Student: How does a nanobody grip a site that mixes charged side chains, exposed backbone, and aromatic and proline rings? That is the problem posed by WbuC, a cupin fold metalloprotein from Gammaproteobacteria.

The target is: MIKLDENFYQALLADAELSCRKRAHKNLHKSPNEPVQRLCIALKRGTYVRPHQHLQANKWELIMALKGAVELVIFDDQGAVLQKIRLAPDGPTSAVELEPGSWHTLAPVTRDAVIFEVKEGPYTPAQSSDFAEWAPPEGDKTVEHFLQWLGDATVGDRFTQNH

The starting nanobody is: EVQLVESGGGLVKPGGSLRLSCAASGRFDDNYAMAWFRQAPGKEREFVSAILGVNYTLYADSVKGRFTISRDNAKNSLYLQMNSLRAEDTAVYYCAAITDWWGLDLPEGYDYWGQGTLVTVSS

Tutor: All structures and binding changes here are a computational model's predictions, not measurements. Numbering is sequential along each chain, with no antibody scheme. Initially, the binder's CDR1 loop meets target Asp15 and the His25 to Asn27 strand, CDR2 lies against target Pro32, and CDR3 spans from target Arg21 to the loop carrying Tyr123 and Phe131. Each step is compared with the parent sequence, the best design so far.

Student: What does Y56F do in CDR2?

Tutor: Predicted binding is about the same, so the parent sequence stays. Either ring rests against target Pro32 and Asn33, suggesting that the hydroxyl matters little. Phe56 also reaches target Tyr123, but binder Trp102 and Gly103 lose their contacts with that residue.

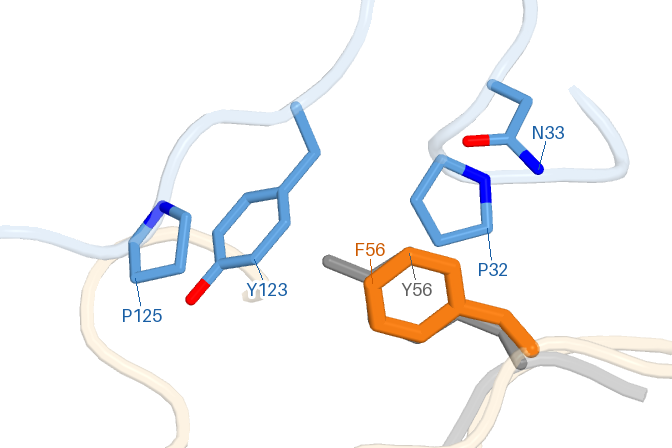
Y56F, with the old side chain gray, the new one orange, and target Pro32, Asn33, Tyr123 and Pro125 blue. The close-ups each come from a single predicted structure, whose polar contacts are dashed; the text goes by what most predictions agree on, which may be fewer bonds.

Student: And D29V, in CDR1?

Tutor: Computed binding goes down sharply, and Asp29 stays. Neither side chain holds a steady target contact here, so the effect may be indirect. Binder Asn31 and Thr99 lose hydrogen bonds to target Asn27 and His25 respectively, perhaps because the branched, nonpolar valine reshapes CDR1.

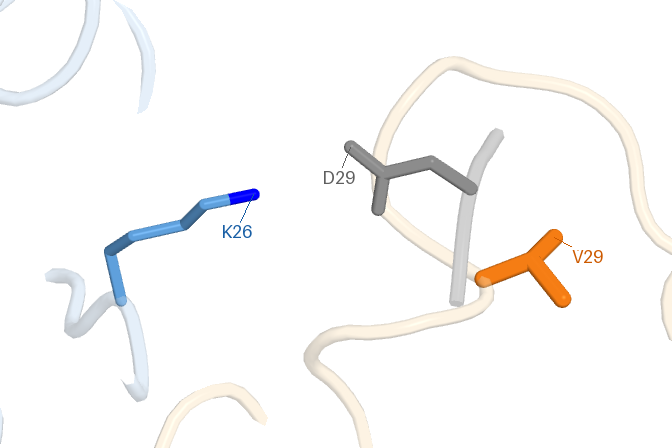
D29V, shown with target Lys26.

Student: What about D105L in CDR3?

Tutor: Predicted binding is stronger, and this becomes the parent sequence. Asp105 only grazes target Ala126, whereas Leu105 settles against Pro125, a nonpolar ring that probably suits leucine better than a carboxylate. Target Tyr123 also gains contacts with binder Leu52, Tyr56 and the Trp101 backbone, though it loses Trp102.

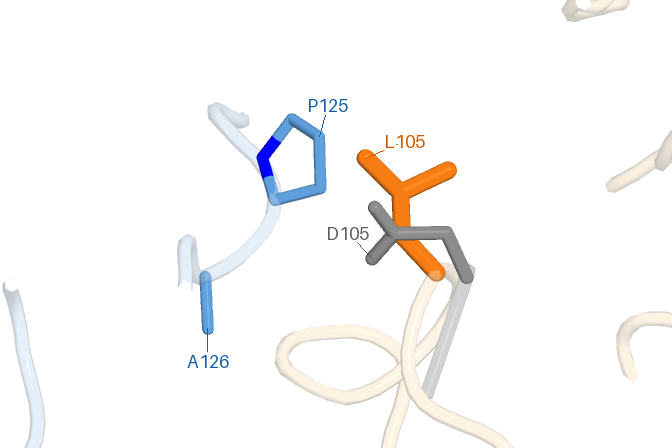
D105L, shown with target Pro125 and Ala126.

Student: How does a step combining G53R in CDR2 with I98T and G103F in CDR3 fare?

Tutor: It is expected to be a stronger binder, and all three edits carry forward. Gly53 hardly reaches target Lys30, but Arg53 lies along it and hydrogen bonds to the backbone of Asn27, Asn27's neighbour-but-one His29, and Lys30. Phe103 meets target Phe131, where glycine has no steady contact. Thr98 brushes target Arg21, unlike isoleucine. Both backbone bonding and ring contact could help, but no edit can be credited alone.

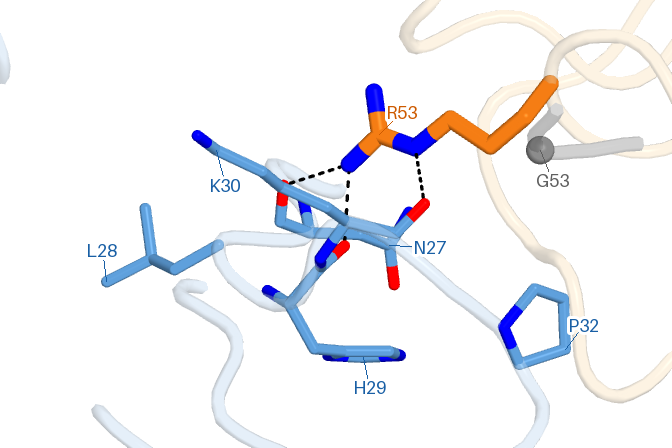
G53R, shown with target Asn27, Leu28, His29, Lys30 and Pro32.

Student: What happens with D111A, late in CDR3?

Tutor: Computed binding holds about level, leaving the parent sequence in place. Alanine gives up the hydrogen bond to target Ser19, while binder Trp101, Trp102 and Leu106 pick up contacts elsewhere. That bond may be worth little, or the gains may offset it.

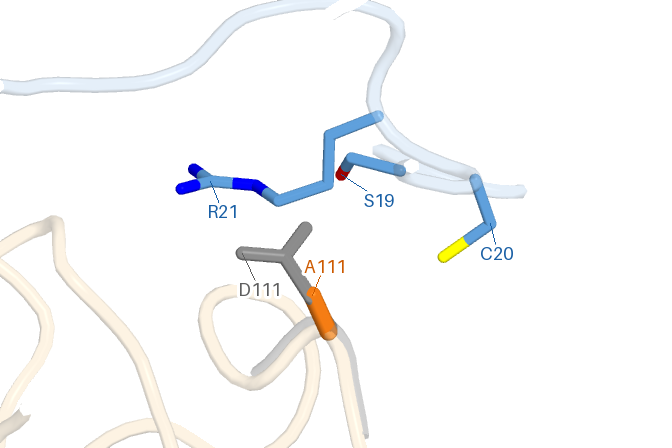
D111A, shown with target Ser19, Cys20 and Arg21.

Student: And nearby G109D?

Tutor: Predicted binding is weaker, so Gly109 stays. The backbone hydrogen bond to target Arg21 survives, but the new carboxylate sits close to target Glu138, and repulsion is a likely cost. Contacts also shift elsewhere, with binder Trp101 leaving target His29 and binder Trp102 leaving target Asp130.

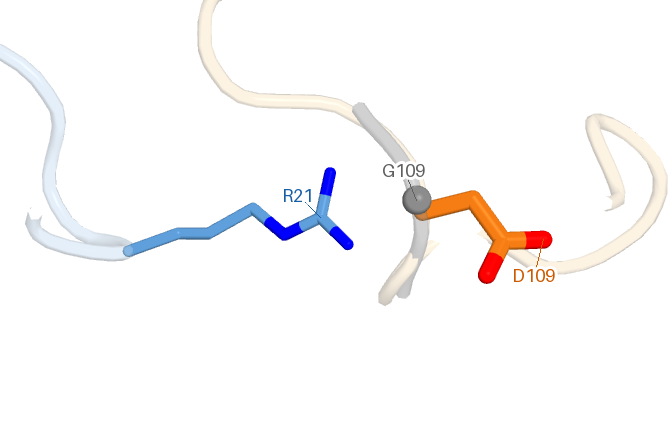
G109D, shown with target Arg21.

Student: What does W102F do in the middle of CDR3?

Tutor: It leaves predicted binding much as it is, and is not adopted. Phenylalanine loses target Pro125 and Asp130 but still fits against His52, His54, Ala126 and Phe131, keeping the backbone hydrogen bond to Ala126. A smaller aromatic ring seems sufficient.

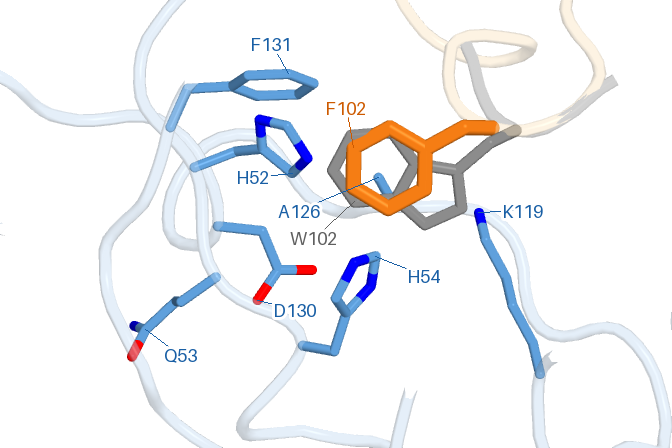
W102F, shown with target residues including His52, His54, Ala126, Asp130 and Phe131.

Student: How about R53L and L58I in CDR2, with D100W in CDR3?

Tutor: This variant is expected to be a weaker binder and is set aside. Leucine's side chain cannot make arginine's hydrogen bonds to the target backbone. Trp100 reaches target Phe131 but forfeits Asp100's salt bridge to target Arg21, while binder position 58 remains marginal. Lost polar pairing is a plausible cause, though the edits cannot be separated.

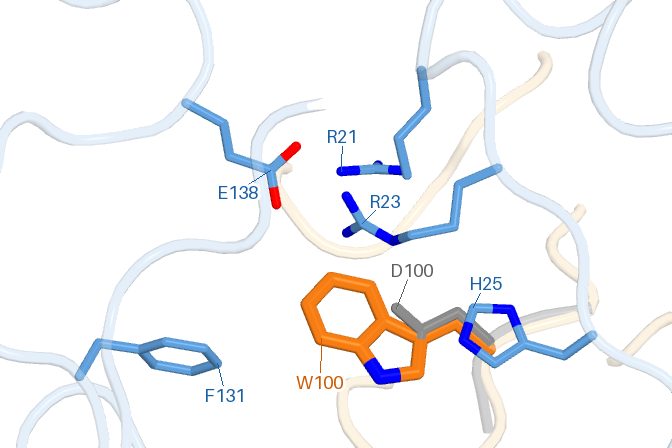
D100W, shown with target Arg21, Arg23, His25, Phe131 and Glu138.

Student: What of N31S, L52H and L105M, one in each CDR?

Tutor: Computed binding goes down a long way, and none is kept. Asn31 lies against target Lys26 and hydrogen bonds to the His25 and Asn27 backbone and the Asn27 side chain; the shorter serine holds none of these. His52 keeps target Pro32 but loses Tyr123, and Met105 covers target Pro125 as leucine does. The strand bonds look like the largest loss, but this step does not isolate them.

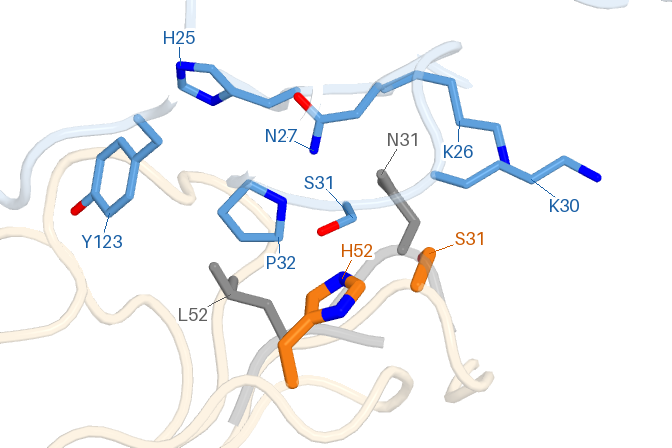
L52H and N31S, shown with target residues including His25, Lys26, Asn27, Pro32 and Tyr123.

Student: And N31L alone?

Tutor: Predicted binding is weaker, so Asn31 remains. Leucine is similar in size but lacks the amide, and makes no steady target contact. The binder shifts its pose, losing the salt bridge from its Arg27 to target Asp15. Taken with serine, this suggests that the strand needs both reach and hydrogen bonding from this position.

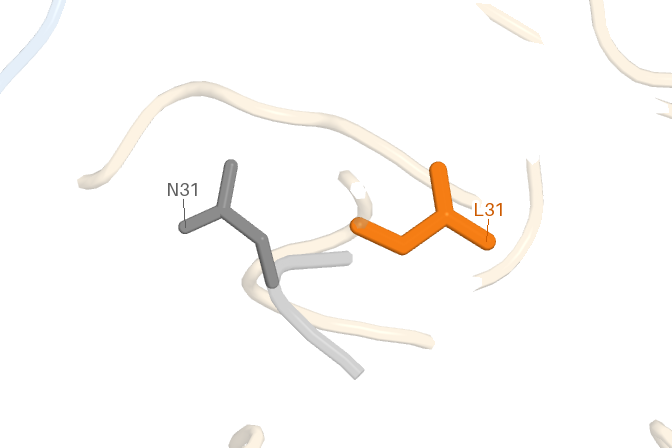
N31L, with the old binder laid onto the new pose.

Student: What does L104V do in CDR3?

Tutor: Computed binding goes up, making this the parent sequence. Leucine only skims target Tyr123, and valine skims Tyr123 and Pro125, so direct contacts explain little. Elsewhere, binder Val54 gains target Ser31 and binder Trp101 gains target Pro32. The smaller side chain may let the loops seat differently.

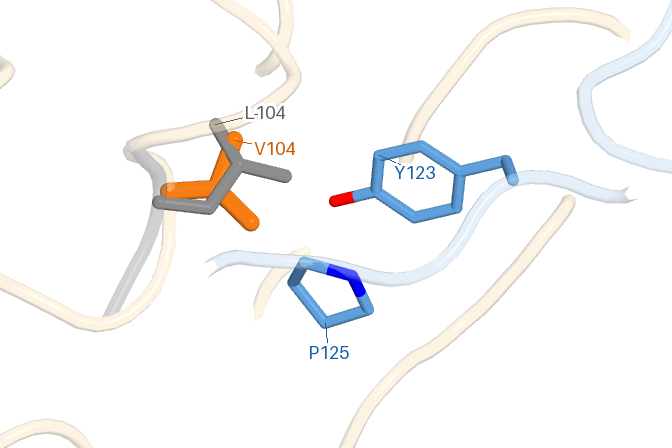
L104V, shown with target Tyr123 and Pro125.

Student: And F103L, next door?

Tutor: There is no clear change in predicted binding, and Phe103 stays. Leucine keeps the contact with target Phe131 and drops Glu138, while binder Asp111 gains a salt bridge to target Arg21. An aromatic ring appears optional here.

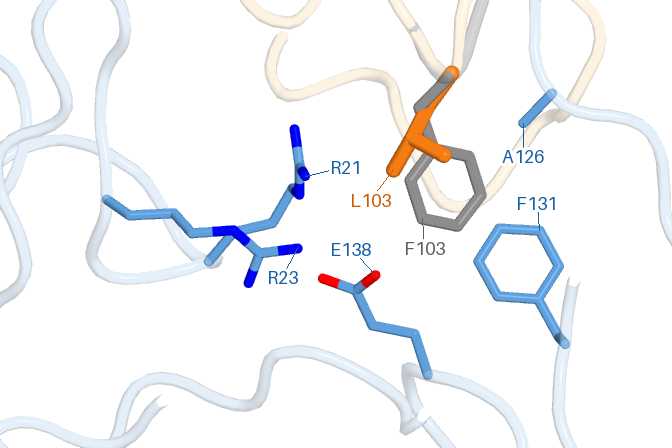
F103L, shown with target Arg21, Arg23, Ala126, Phe131 and Glu138.

Student: How do R53M, D100Y and F103Y fare together?

Tutor: Predicted binding is weaker, and the parent sequence stands. Met53 lacks arginine's hydrogen bonds to the backbone of target Asn27 and His29. Tyr100 stays against target His25 but loses the Arg21 salt bridge, while Tyr103 keeps phenylalanine's partners. Binder positions 53 and 100 again lose polar contacts together, so their shares remain uncertain.

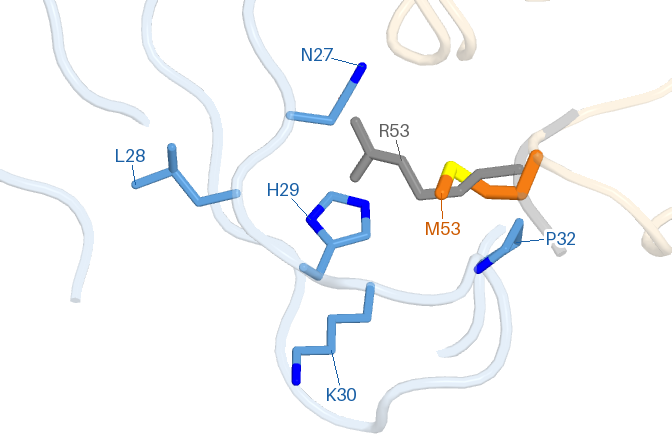
R53M, shown with target Asn27, Leu28, His29, Lys30 and Pro32.

Student: What about G109A in CDR3?

Tutor: Computed binding is essentially unchanged, so glycine is retained. Alanine preserves the backbone hydrogen bond to target Arg21. Since a methyl group fits, aspartate's trouble here probably comes from its charge or greater bulk.

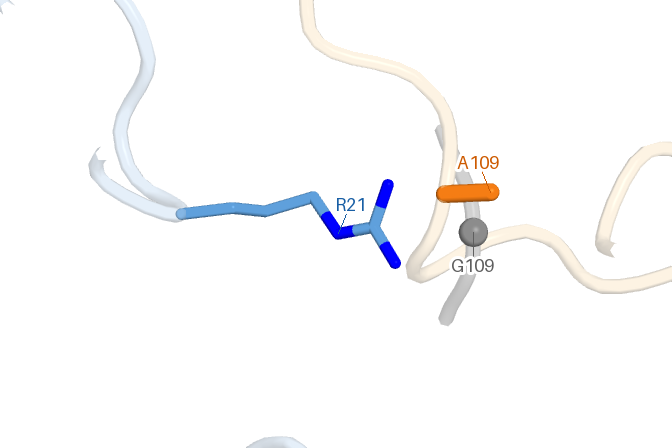
G109A, shown with target Arg21.

Student: And W101Y, in the same loop?

Tutor: That is expected to give a weaker binder, and Trp101 stays. Tryptophan spans target Asn27, His29 and Pro32. Tyrosine leaves them and leans on target Tyr123, keeping the backbone hydrogen bond there. Binder Asn31 and Thr99 also lose hydrogen bonds to target Asn27, so the broad indole may support the surrounding polar network.

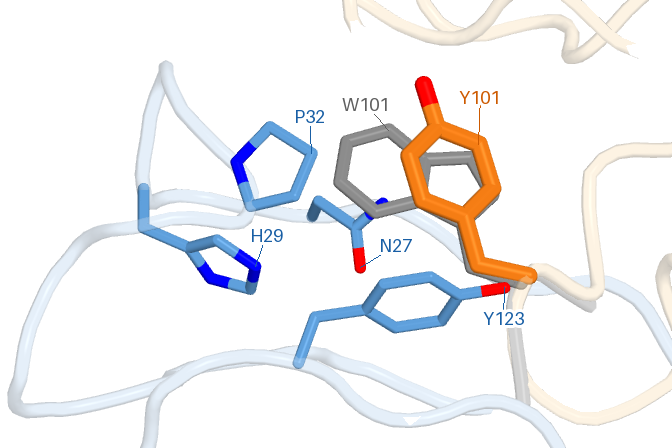
W101Y, shown with target Asn27, His29, Pro32 and Tyr123.

Student: What comes of R53Q and V54G in CDR2, with F103G in CDR3?

Tutor: Predicted binding is about the same, and the edits are not carried forward. Gln53 still lies against target Lys30 but lacks arginine's backbone bonds. Gly54 hardly meets target Ser31, and Gly103 loses target Phe131 and Glu138. Removing arginine's charge from beside target Lys26 might compensate, but the leucine and methionine variants remove it too. The contacts do not fully explain this result.

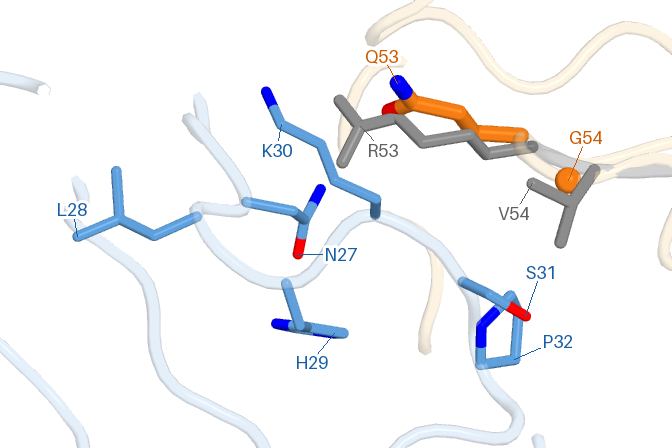
R53Q and V54G, shown with target Asn27 through Pro32.

Student: Which design ranks best overall?

Tutor: The one carrying G53R, I98T, G103F, L104V and D105L. Its predicted binding is far stronger than the starting design's, and its interface is modelled with confidence.

Its sequence is: EVQLVESGGGLVKPGGSLRLSCAASGRFDDNYAMAWFRQAPGKEREFVSAILRVNYTLYADSVKGRFTISRDNAKNSLYLQMNSLRAEDTAVYYCAATTDWWFVLLPEGYDYWGQGTLVTVSS

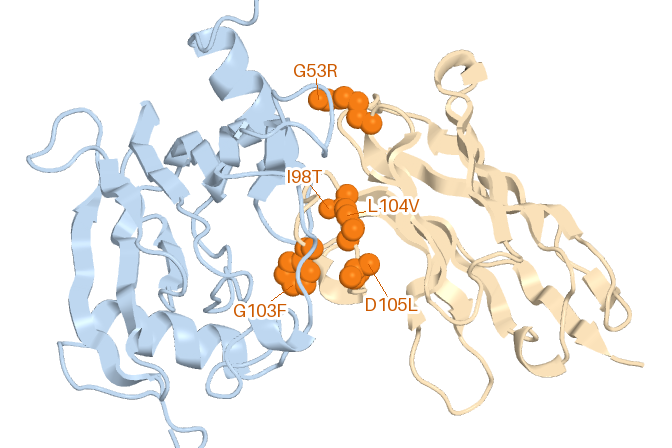
The whole final complex, with the target pale blue, the binder pale orange, and side chains that differ from the start as orange spheres.

Student: So what does this target want from a binder?

Tutor: The predictions favor hydrogen bonding along the target's His25 to Asn27 strand, through the amide of binder Asn31 and through Thr99, with Trp101's broad ring alongside. They also favor binder Asp29 over valine; in the best design it forms a salt bridge with target Lys26.

On the target's Tyr123 to Phe131 stretch, they favor nonpolar partners: leucine over aspartate at binder position 105, the compact valine at 104, and either tryptophan or phenylalanine at 102. Binder positions 56, 103 and 111 tolerate the replacements tried singly.

They lean toward a long polar side chain at binder position 53, and toward Asp100 opposite target Arg21, although that evidence comes from combined edits. The changes to avoid, by these predictions, are making both those positions hydrophobic, removing the amide at 31, swapping Trp101 for tyrosine, and placing a negative charge at 109, beside target Glu138.